Tuning a minibinder against a Solanum reverse transcriptase zinc-binding domain-containing protein

The target sequence, possibly a single domain of this Solanum protein: MKRGIVLSPRCFLCGEQAETVNHLFLHCRITGQLWRLFLNLRGIAWSMPGKITDALTSWKQAGLLAKNRGRWRIVPTSIWWTIWMERNSRCFESIENSMQQIKLNCILLLCFWCNQLLLNDPISIIDVLDSL

The starting minibinder, 83 residues long: MIKLDYSKLNDDQRELAEMLEEFAKEDLFDAIGVFVLFVALSSERPDPKKLQEIFLKYFELAQENPEDRVDYLLAGLAEFLEQ

A model of the two together, with the target as the first chain:
């Protein structure tokens, strides 16, 4: 996945530059707020890599001391799924959710997937966030 | 299990499928993000409910069958493309 893959001439989330896959999922101002949401829970200083593969590798390394590595590893997927759905909502339905709604949707999705994909007792949103 | 036909993929889709193979060997959860990226490249207007159904189906199969998890995730990509 080279940074040159263009989804749209203008990013549907920020409106500030071409919407490449790397821009939409890593570097966009809106997407960055979701990444910082979770990095700030751990107080992690972060410089976003230029490519998806490097970002996943760096995220994996950042989570080596996480209380629950499985839950930490689901975070990028929750971010990307949330961003893709918001982008399509704006692009195809002309519906724009607020940044707070986007953050909440991402957290809810993370909790949903932790409950669906990890074979543990059902857990609350607070438990998921405390365990990252 | 349906098979992803690499000869039908463009260069970018093939690169992502190869990344999914590599990442899924190490950890199933690393591969999930690549699945989402493949979908983003492959469809202008995915049906979110159908996409979620396909994803959850193949992720569960991959968890239940760790030695075949790459094959199940690739089958998920293939089923998505058949939509």
């Amino acid at each position: 996945m080279k940074r040159g893959i263009v989804l749209s001439p203008r990013c549907f989330l920020c409106g500030e530059q071409a919407e490449t896959v790397n821009h939409l999922f890593l570097h966009c101002r809106i997407t960055g707020q979701l990444w910082r949401l979770f990095l700030n829970l751990r107080g992690i200083a972060w410089s976003m890599p230029g490519k998806i593969t490097d970002a996943l590798t760096s995220w994996k390394q950042a989570g080596l001391l996480a209380k629950n590595r499985g839950r930490w590893r689901i975070v990028p997927t929750s971010i990307w799924w949330t961003i893709w759905m918001e982008r399509n909502s704006r692009c195809f339905e002309s519906i724009e959710n607020s940044m707070q709604q986007i953050k909440l949707n991402c957290i809810l999705l993370l909790c949903f997937w932790c409950n669906q994909l990890l074979l543990n007792d059902p857990i609350s949103i607070i438990d998921v966030l405390d365990s990252l | 299990m349906i098979k992803l036909d690499y000869s039908k993929l463009n260069d970018d889709q093939r690169e992502l499928a190869e990344m999914l193979e590599e990442f899924a060997k190490e950890d199933l959860f690393d591969a999930i993000g690549v699945f989402v990226l493949f979908v983003a490249l492959s469809s202008e207007r995915p049906d979110p409910k159908k996409l979620q159904e396909i994803f959850l189906k193949y992720f569960e199969l991959a968890q239940e069958n760790p030695e075949d998890r790459v094959d199940y995730l690739l089958a998920g990509l293939a089923e998505f493309l058949e939509q």

The site is mostly helical and rich in aromatic residues. The binder's second helix lies across target Phe25, Trp80, Trp81 and Trp84. Its first helix meets the target's N-terminus and Thr53, while its third reaches target Phe112, Trp113 and Leu117.

All structures and outcomes here are computed, and none is measured in an experiment. Each variant is compared with the template, meaning the best design so far, and mutations always refer to the binder.

Problem: Binder Phe55, in helix 3, rests against target Trp113. What does Phe55Met do?

Solution: Predicted affinity is essentially unchanged, so the template stays. Methionine reaches target Trp81 as well as Trp113, but contacts with target Arg73 and Leu117 lapse elsewhere, perhaps cancelling the gain.

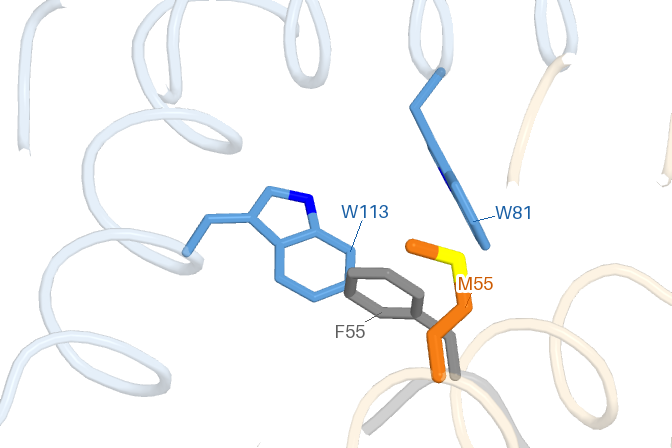
Phe55Met beside target Trp81 and Trp113, with the old side chain gray, the new one orange and target residues blue. Throughout, dashed lines are the polar contacts of just the one model drawn; only those that persist from model to model count as bonds in the text.

Problem: Binder loop residue Asp27 forms a salt bridge with target Arg73, and Leu37 in helix 2 nestles against target Phe25, Ile52 and Trp80. How does Asp27Gln + Leu37Ala fare?

Solution: It ranks lower and is dropped. Glutamine only grazes Arg73, and alanine retains just Ile52. Losing the charge pair, the hydrophobic filling or both could be responsible.

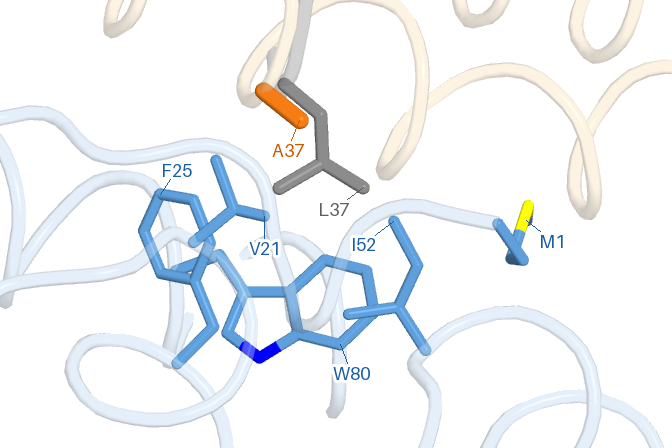
Leu37Ala with target Met1, Val21, Phe25, Ile52 and Trp80.

Problem: In binder helix 3, Pro48 touches target Met85 and Phe55 touches target Trp113. What comes of Pro48Glu + Phe55Met?

Solution: The pair is predicted to bind better and becomes the template. Glutamate keeps the Met85 contact, and methionine again adds target Trp81. Since Phe55Met alone is neutral, Pro48Glu seems to matter in this setting, though its contacts offer no clear reason.

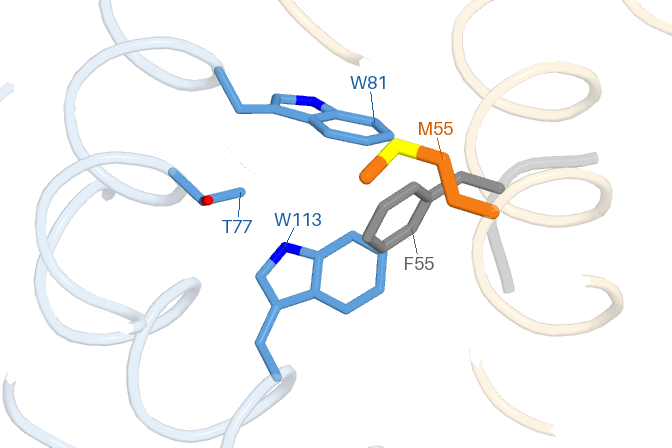
Phe55Met with target Thr77, Trp81 and Trp113.

Problem: Binder Glu15, in helix 1, hydrogen-bonds to the backbone of target Met1 and Lys2. Binder loop residue Arg45 touches target Phe92 and pairs with Glu93. What about Glu15Trp + Arg45Asp?

Solution: Predicted affinity decreases, and neither mutation is kept. Tryptophan loses the hydrogen bonds and merely brushes Lys2. Aspartate keeps Phe92 but puts a negative charge near Glu93, ending the salt bridge. Either polar loss might explain the decline.

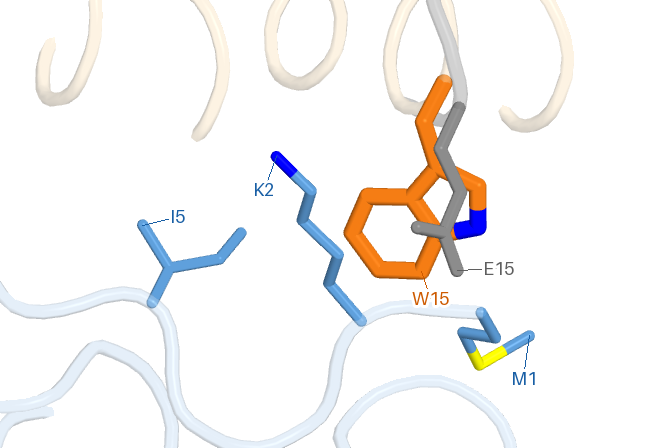
Glu15Trp with target Met1, Lys2 and Ile5.

Problem: Binder Leu41, in helix 2, contacts target Ile5, while binder Glu60, in helix 3, has no stable partner. How does Leu41Val + Glu60Lys compare?

Solution: It outperforms the template in silico by a wide margin and replaces it. Valine meets target Leu7, and lysine lies against target Gln116 and hydrogen-bonds to it. Elsewhere, binder Leu16 shifts to target Ile5, and binder Phe59 picks up target Trp113. A new polar anchor and adjusted packing may both help, but their effects cannot be separated.

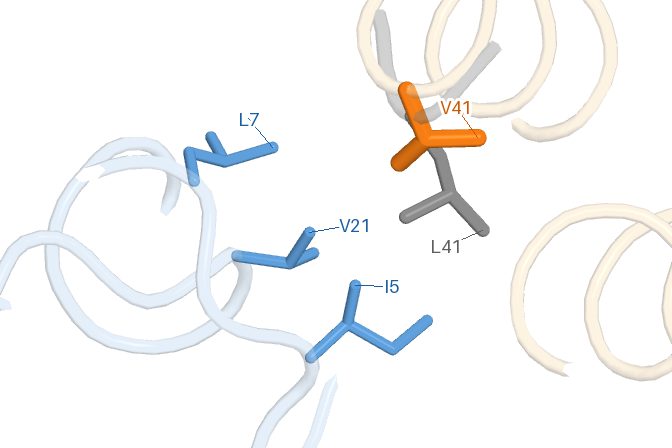
Leu41Val with target Ile5, Leu7 and Val21.

Problem: Binder Leu37 sits against target Phe25, Ile52 and Trp80. Binder loop residue Glu44 has a salt bridge to target Arg87, a backbone hydrogen bond to Asn88 and contact with Phe92. What does Leu37Val + Glu44Asp change?

Solution: The ranking hardly moves, and the template stands. Valine keeps leucine's partners and adds target Val21, while aspartate holds only Phe92. A smaller branched side chain appears adequate at position 37.

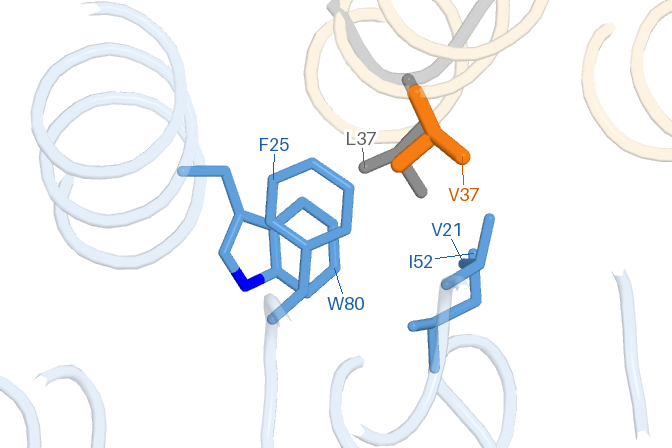
Leu37Val with target Val21, Phe25, Ile52 and Trp80.

Problem: What if Glu44Lys alone reverses the binder's charge beside target Arg87, Asn88 and Phe92?

Solution: Predicted binding is about the same, so glutamate stays. Lysine gives up the salt bridge and hydrogen bond and only skims Asn88 and Phe92. Those interactions may be worth little, as often happens where water competes for polar groups.

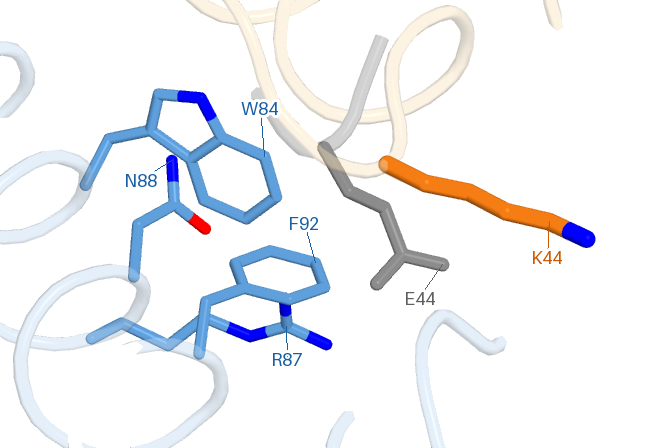
Glu44Lys with target Trp84, Arg87, Asn88 and Phe92.

Problem: Binder Ala40, in helix 2, faces target Phe25 and Trp84. What is the effect of Ala40Leu?

Solution: It is predicted to weaken binding sharply and is discarded. Leucine touches the same rings, but distant contacts shift: binder Phe23 loses target Thr53, and binder Phe29 loses target Arg73. The likely cause is a tight space, where extra bulk changes how the whole binder sits.

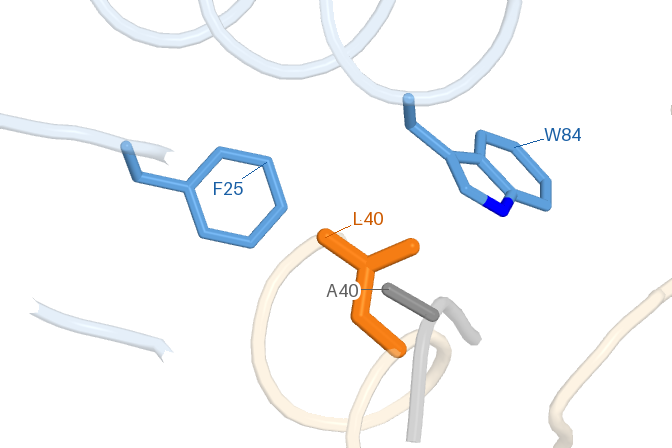
Ala40Leu with target Phe25 and Trp84.

Problem: In binder helix 2, Asp30 touches target Leu56 and forms a salt bridge with target Lys60, while Leu37 meets target Phe25, Ile52 and Trp80. Where does Asp30Trp + Leu37Tyr rank?

Solution: It ranks far lower, leaving the template in place. Tryptophan spreads over target Leu56, Thr57 and Lys60, and tyrosine adds target Val21, but contacts with target Ile5, Leu7 and Asn88 are lost elsewhere. The large rings may crowd the interface, although neither can be blamed individually.

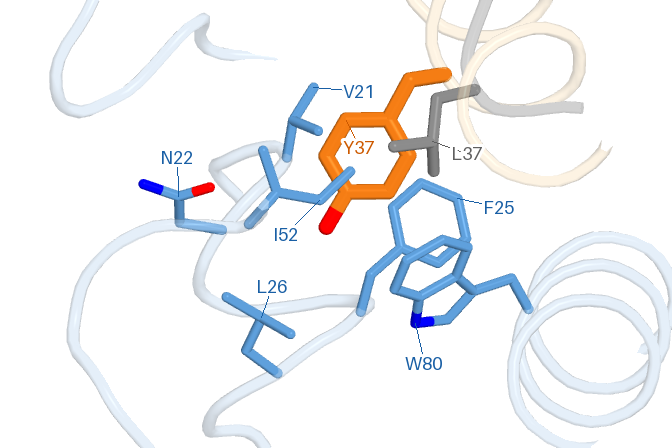
Leu37Tyr with target Val21, Asn22, Phe25, Leu26, Ile52 and Trp80.

Problem: Binder Asp30 still contacts target Leu56 and pairs with target Lys60. How does Asp30Leu perform?

Solution: Predicted affinity increases, making this the new template. Leucine lies against target Lys60 and Arg73, while binder Met19, Asp27 and Phe29 gain packing with target Ile52, Arg73 and Gly70, respectively. Lysine and arginine have long hydrocarbon stems, and covering them with a medium-sized nonpolar group plausibly outweighs the lost salt bridge.

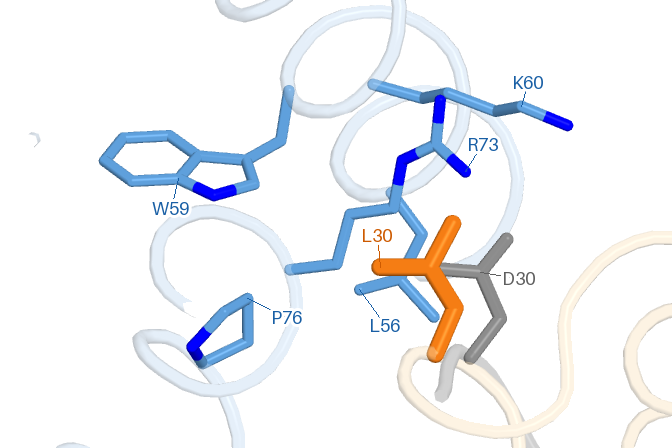
Asp30Leu with target Leu56, Trp59, Lys60, Arg73 and Pro76.

Problem: Binder Ala40 sits against target Phe25 and Trp84, and Phe59 in helix 3 only just reaches target Leu117. What follows from Ala40Ser + Phe59Leu?

Solution: The variant is level with the template in silico and is not adopted. Serine keeps alanine's partners, and leucine contacts target Trp113 and Leu117. Set beside Ala40Leu, this suggests that size matters more than polarity at position 40.

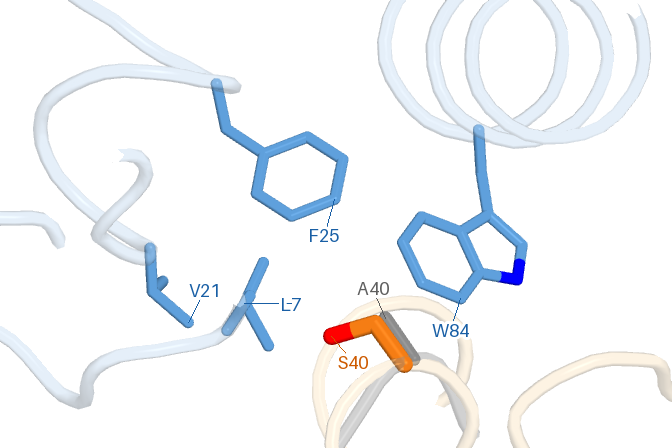
Ala40Ser with target Leu7, Val21, Phe25 and Trp84.

Problem: Binder Val36, in helix 2, leans on target Trp80 and Trp81, and binder Glu44 meets target Asn88 and Phe92. What does Val36Leu + Glu44Lys bring?

Solution: There is no appreciable change in predicted affinity, and the template remains. Leucine adds target Thr77, while lysine makes only glancing contacts. Position 36 apparently has room for a little more bulk.

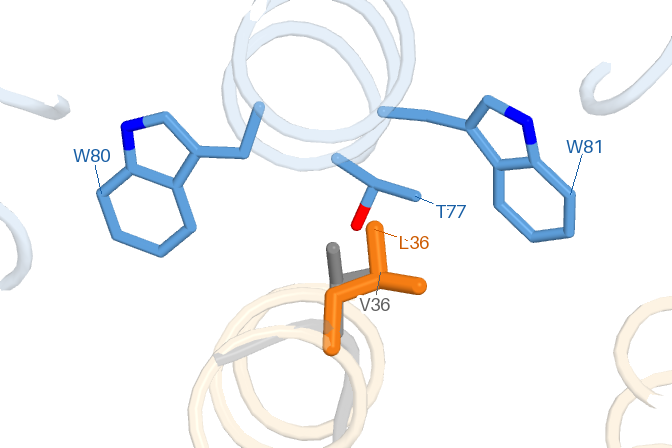
Val36Leu with target Thr77, Trp80 and Trp81.

Problem: In binder helix 3, Leu56 contacts target Phe112, Trp113 and Gln116, and Gln63 hydrogen-bonds to the backbone of target Leu117. How does Leu56Lys + Gln63Ile do?

Solution: It ranks alongside the template and is set aside. The new lysine retains only Trp113, isoleucine rests on Leu117, and binder Lys60 loses its hydrogen bond to Gln116. New packing, including binder Phe59 against Leu117, may compensate.

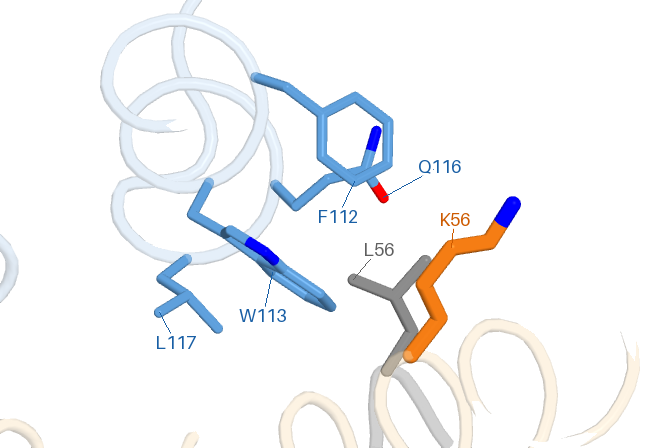
Leu56Lys with target Phe112, Trp113, Gln116 and Leu117.

Problem: In binder helix 1, Glu15 now only grazes target Lys2, while Phe23 covers target Thr53 and Leu56. What happens with Glu15Tyr + Phe23Met?

Solution: Predicted binding holds steady, and so does the template. Tyrosine finds target Ile5, and methionine keeps target Leu56 but loses Thr53, possibly an even trade.

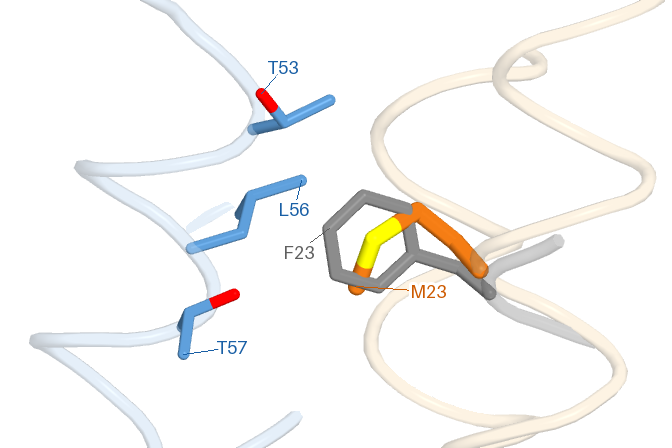
Phe23Met with target Thr53, Leu56 and Thr57.

Problem: Binder Phe29, in helix 2, spans target Gly70, Arg73, Ile74, Leu117 and Leu118, and binder Arg45 engages target Phe92 and Glu93. Where does Phe29Val + Arg45Lys land?

Solution: It ranks about the same and is not carried forward. Lysine preserves both the packing and the salt bridge, while valine reaches only Arg73 and Ile74. The contacts do not explain why the smaller footprint costs so little.

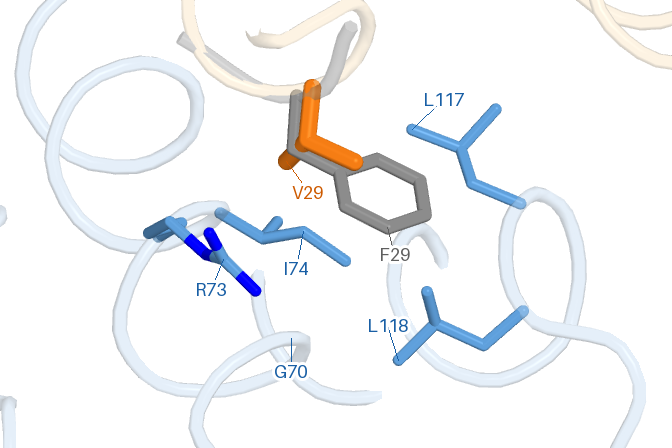
Phe29Val with target Gly70, Arg73, Ile74, Leu117 and Leu118.

Problem: Binder Glu44 contacts target Asn88 and Phe92. Binder Glu48 touches target Met85 and, in this template, also hydrogen-bonds to Trp81. What is the result of Glu44Lys + Glu48Pro?

Solution: Computed affinity is much the same, so the template is retained. Lysine has no lasting partner, and proline touches only Met85. Restoring proline without a clear penalty suggests that the earlier benefit of Pro48Glu depends on the surrounding sequence.

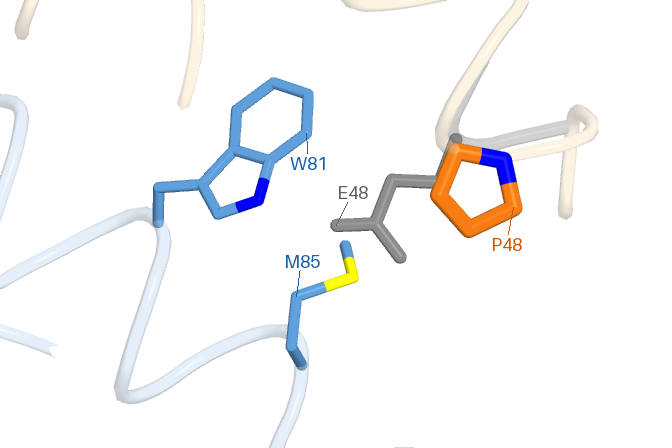
Glu48Pro with target Trp81 and Met85.

Problem: Binder Val34, in helix 2, lightly brushes target Leu56 and Trp80, while binder Glu44 sits by target Asn88 and Phe92. How does Val34Tyr + Glu44Met fare?

Solution: It underperforms in silico and is dropped. Methionine preserves glutamate's contacts. Tyrosine touches target Leu56 and hydrogen-bonds to the backbone of target Thr53, but binder helix 1 loses contacts with target Ile5, Ile52 and Thr53. Because other changes at position 44 are tolerated, crowding by tyrosine is the likelier cause, though it is not tested alone.

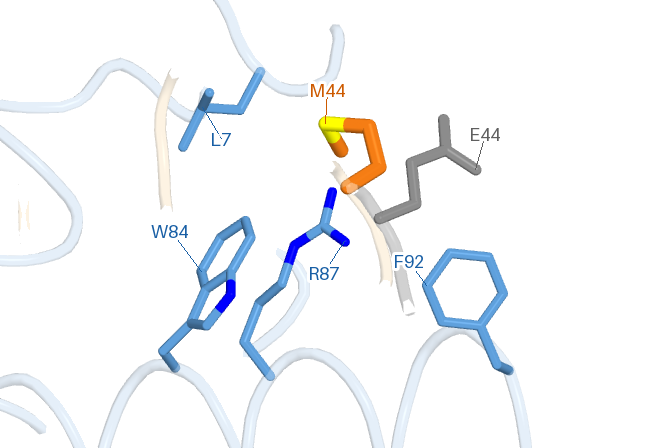
Glu44Met with target Leu7, Trp84, Arg87 and Phe92.

The best design overall carries Asp30Leu + Leu41Val + Pro48Glu + Phe55Met + Glu60Lys. It is predicted to bind far better than the start, with a confidently modelled interface.

Its sequence: MIKLDYSKLNDDQRELAEMLEEFAKEDLFLAIGVFVLFVAVSSERPDEKKLQEIMLKYFKLAQENPEDRVDYLLAGLAEFLEQ

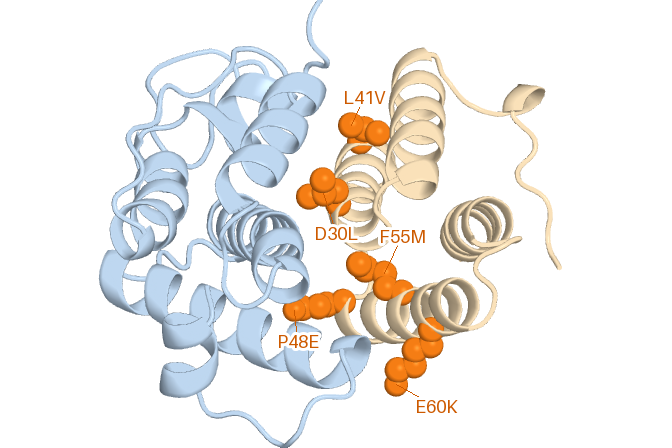
The final complex, with the target pale blue, the binder pale orange and side chains that differ from the start as orange spheres.

The predictions favor a binder whose second helix fits closely against the target's aromatic surface. Binder position 40 should stay small opposite target Phe25 and Trp84. Positions 36 and 37 suit valine or leucine, and position 30 does better with leucine than aspartate against target Lys60 and Arg73.

Around that core, the models favor binder Val41 near the target's N-terminus together with binder Lys60 beside target Gln116. Binder Glu48 with Met55, near target Trp81, is a less certain advantage. An acid at binder position 27 and a base at 45 seem worth keeping for target Arg73 and Glu93, although each is removed only alongside another mutation. Position 44 appears permissive.

The main thing to avoid is excess bulk along helix 2: variants with leucine at 40, tyrosine at 34, or large aromatics at both 30 and 37 all rank lower. Cutting position 37 back to alanine is also suspect. In these predictions, a side chain that adds local contacts can still be a poor choice if the rest of the binder loses its fit.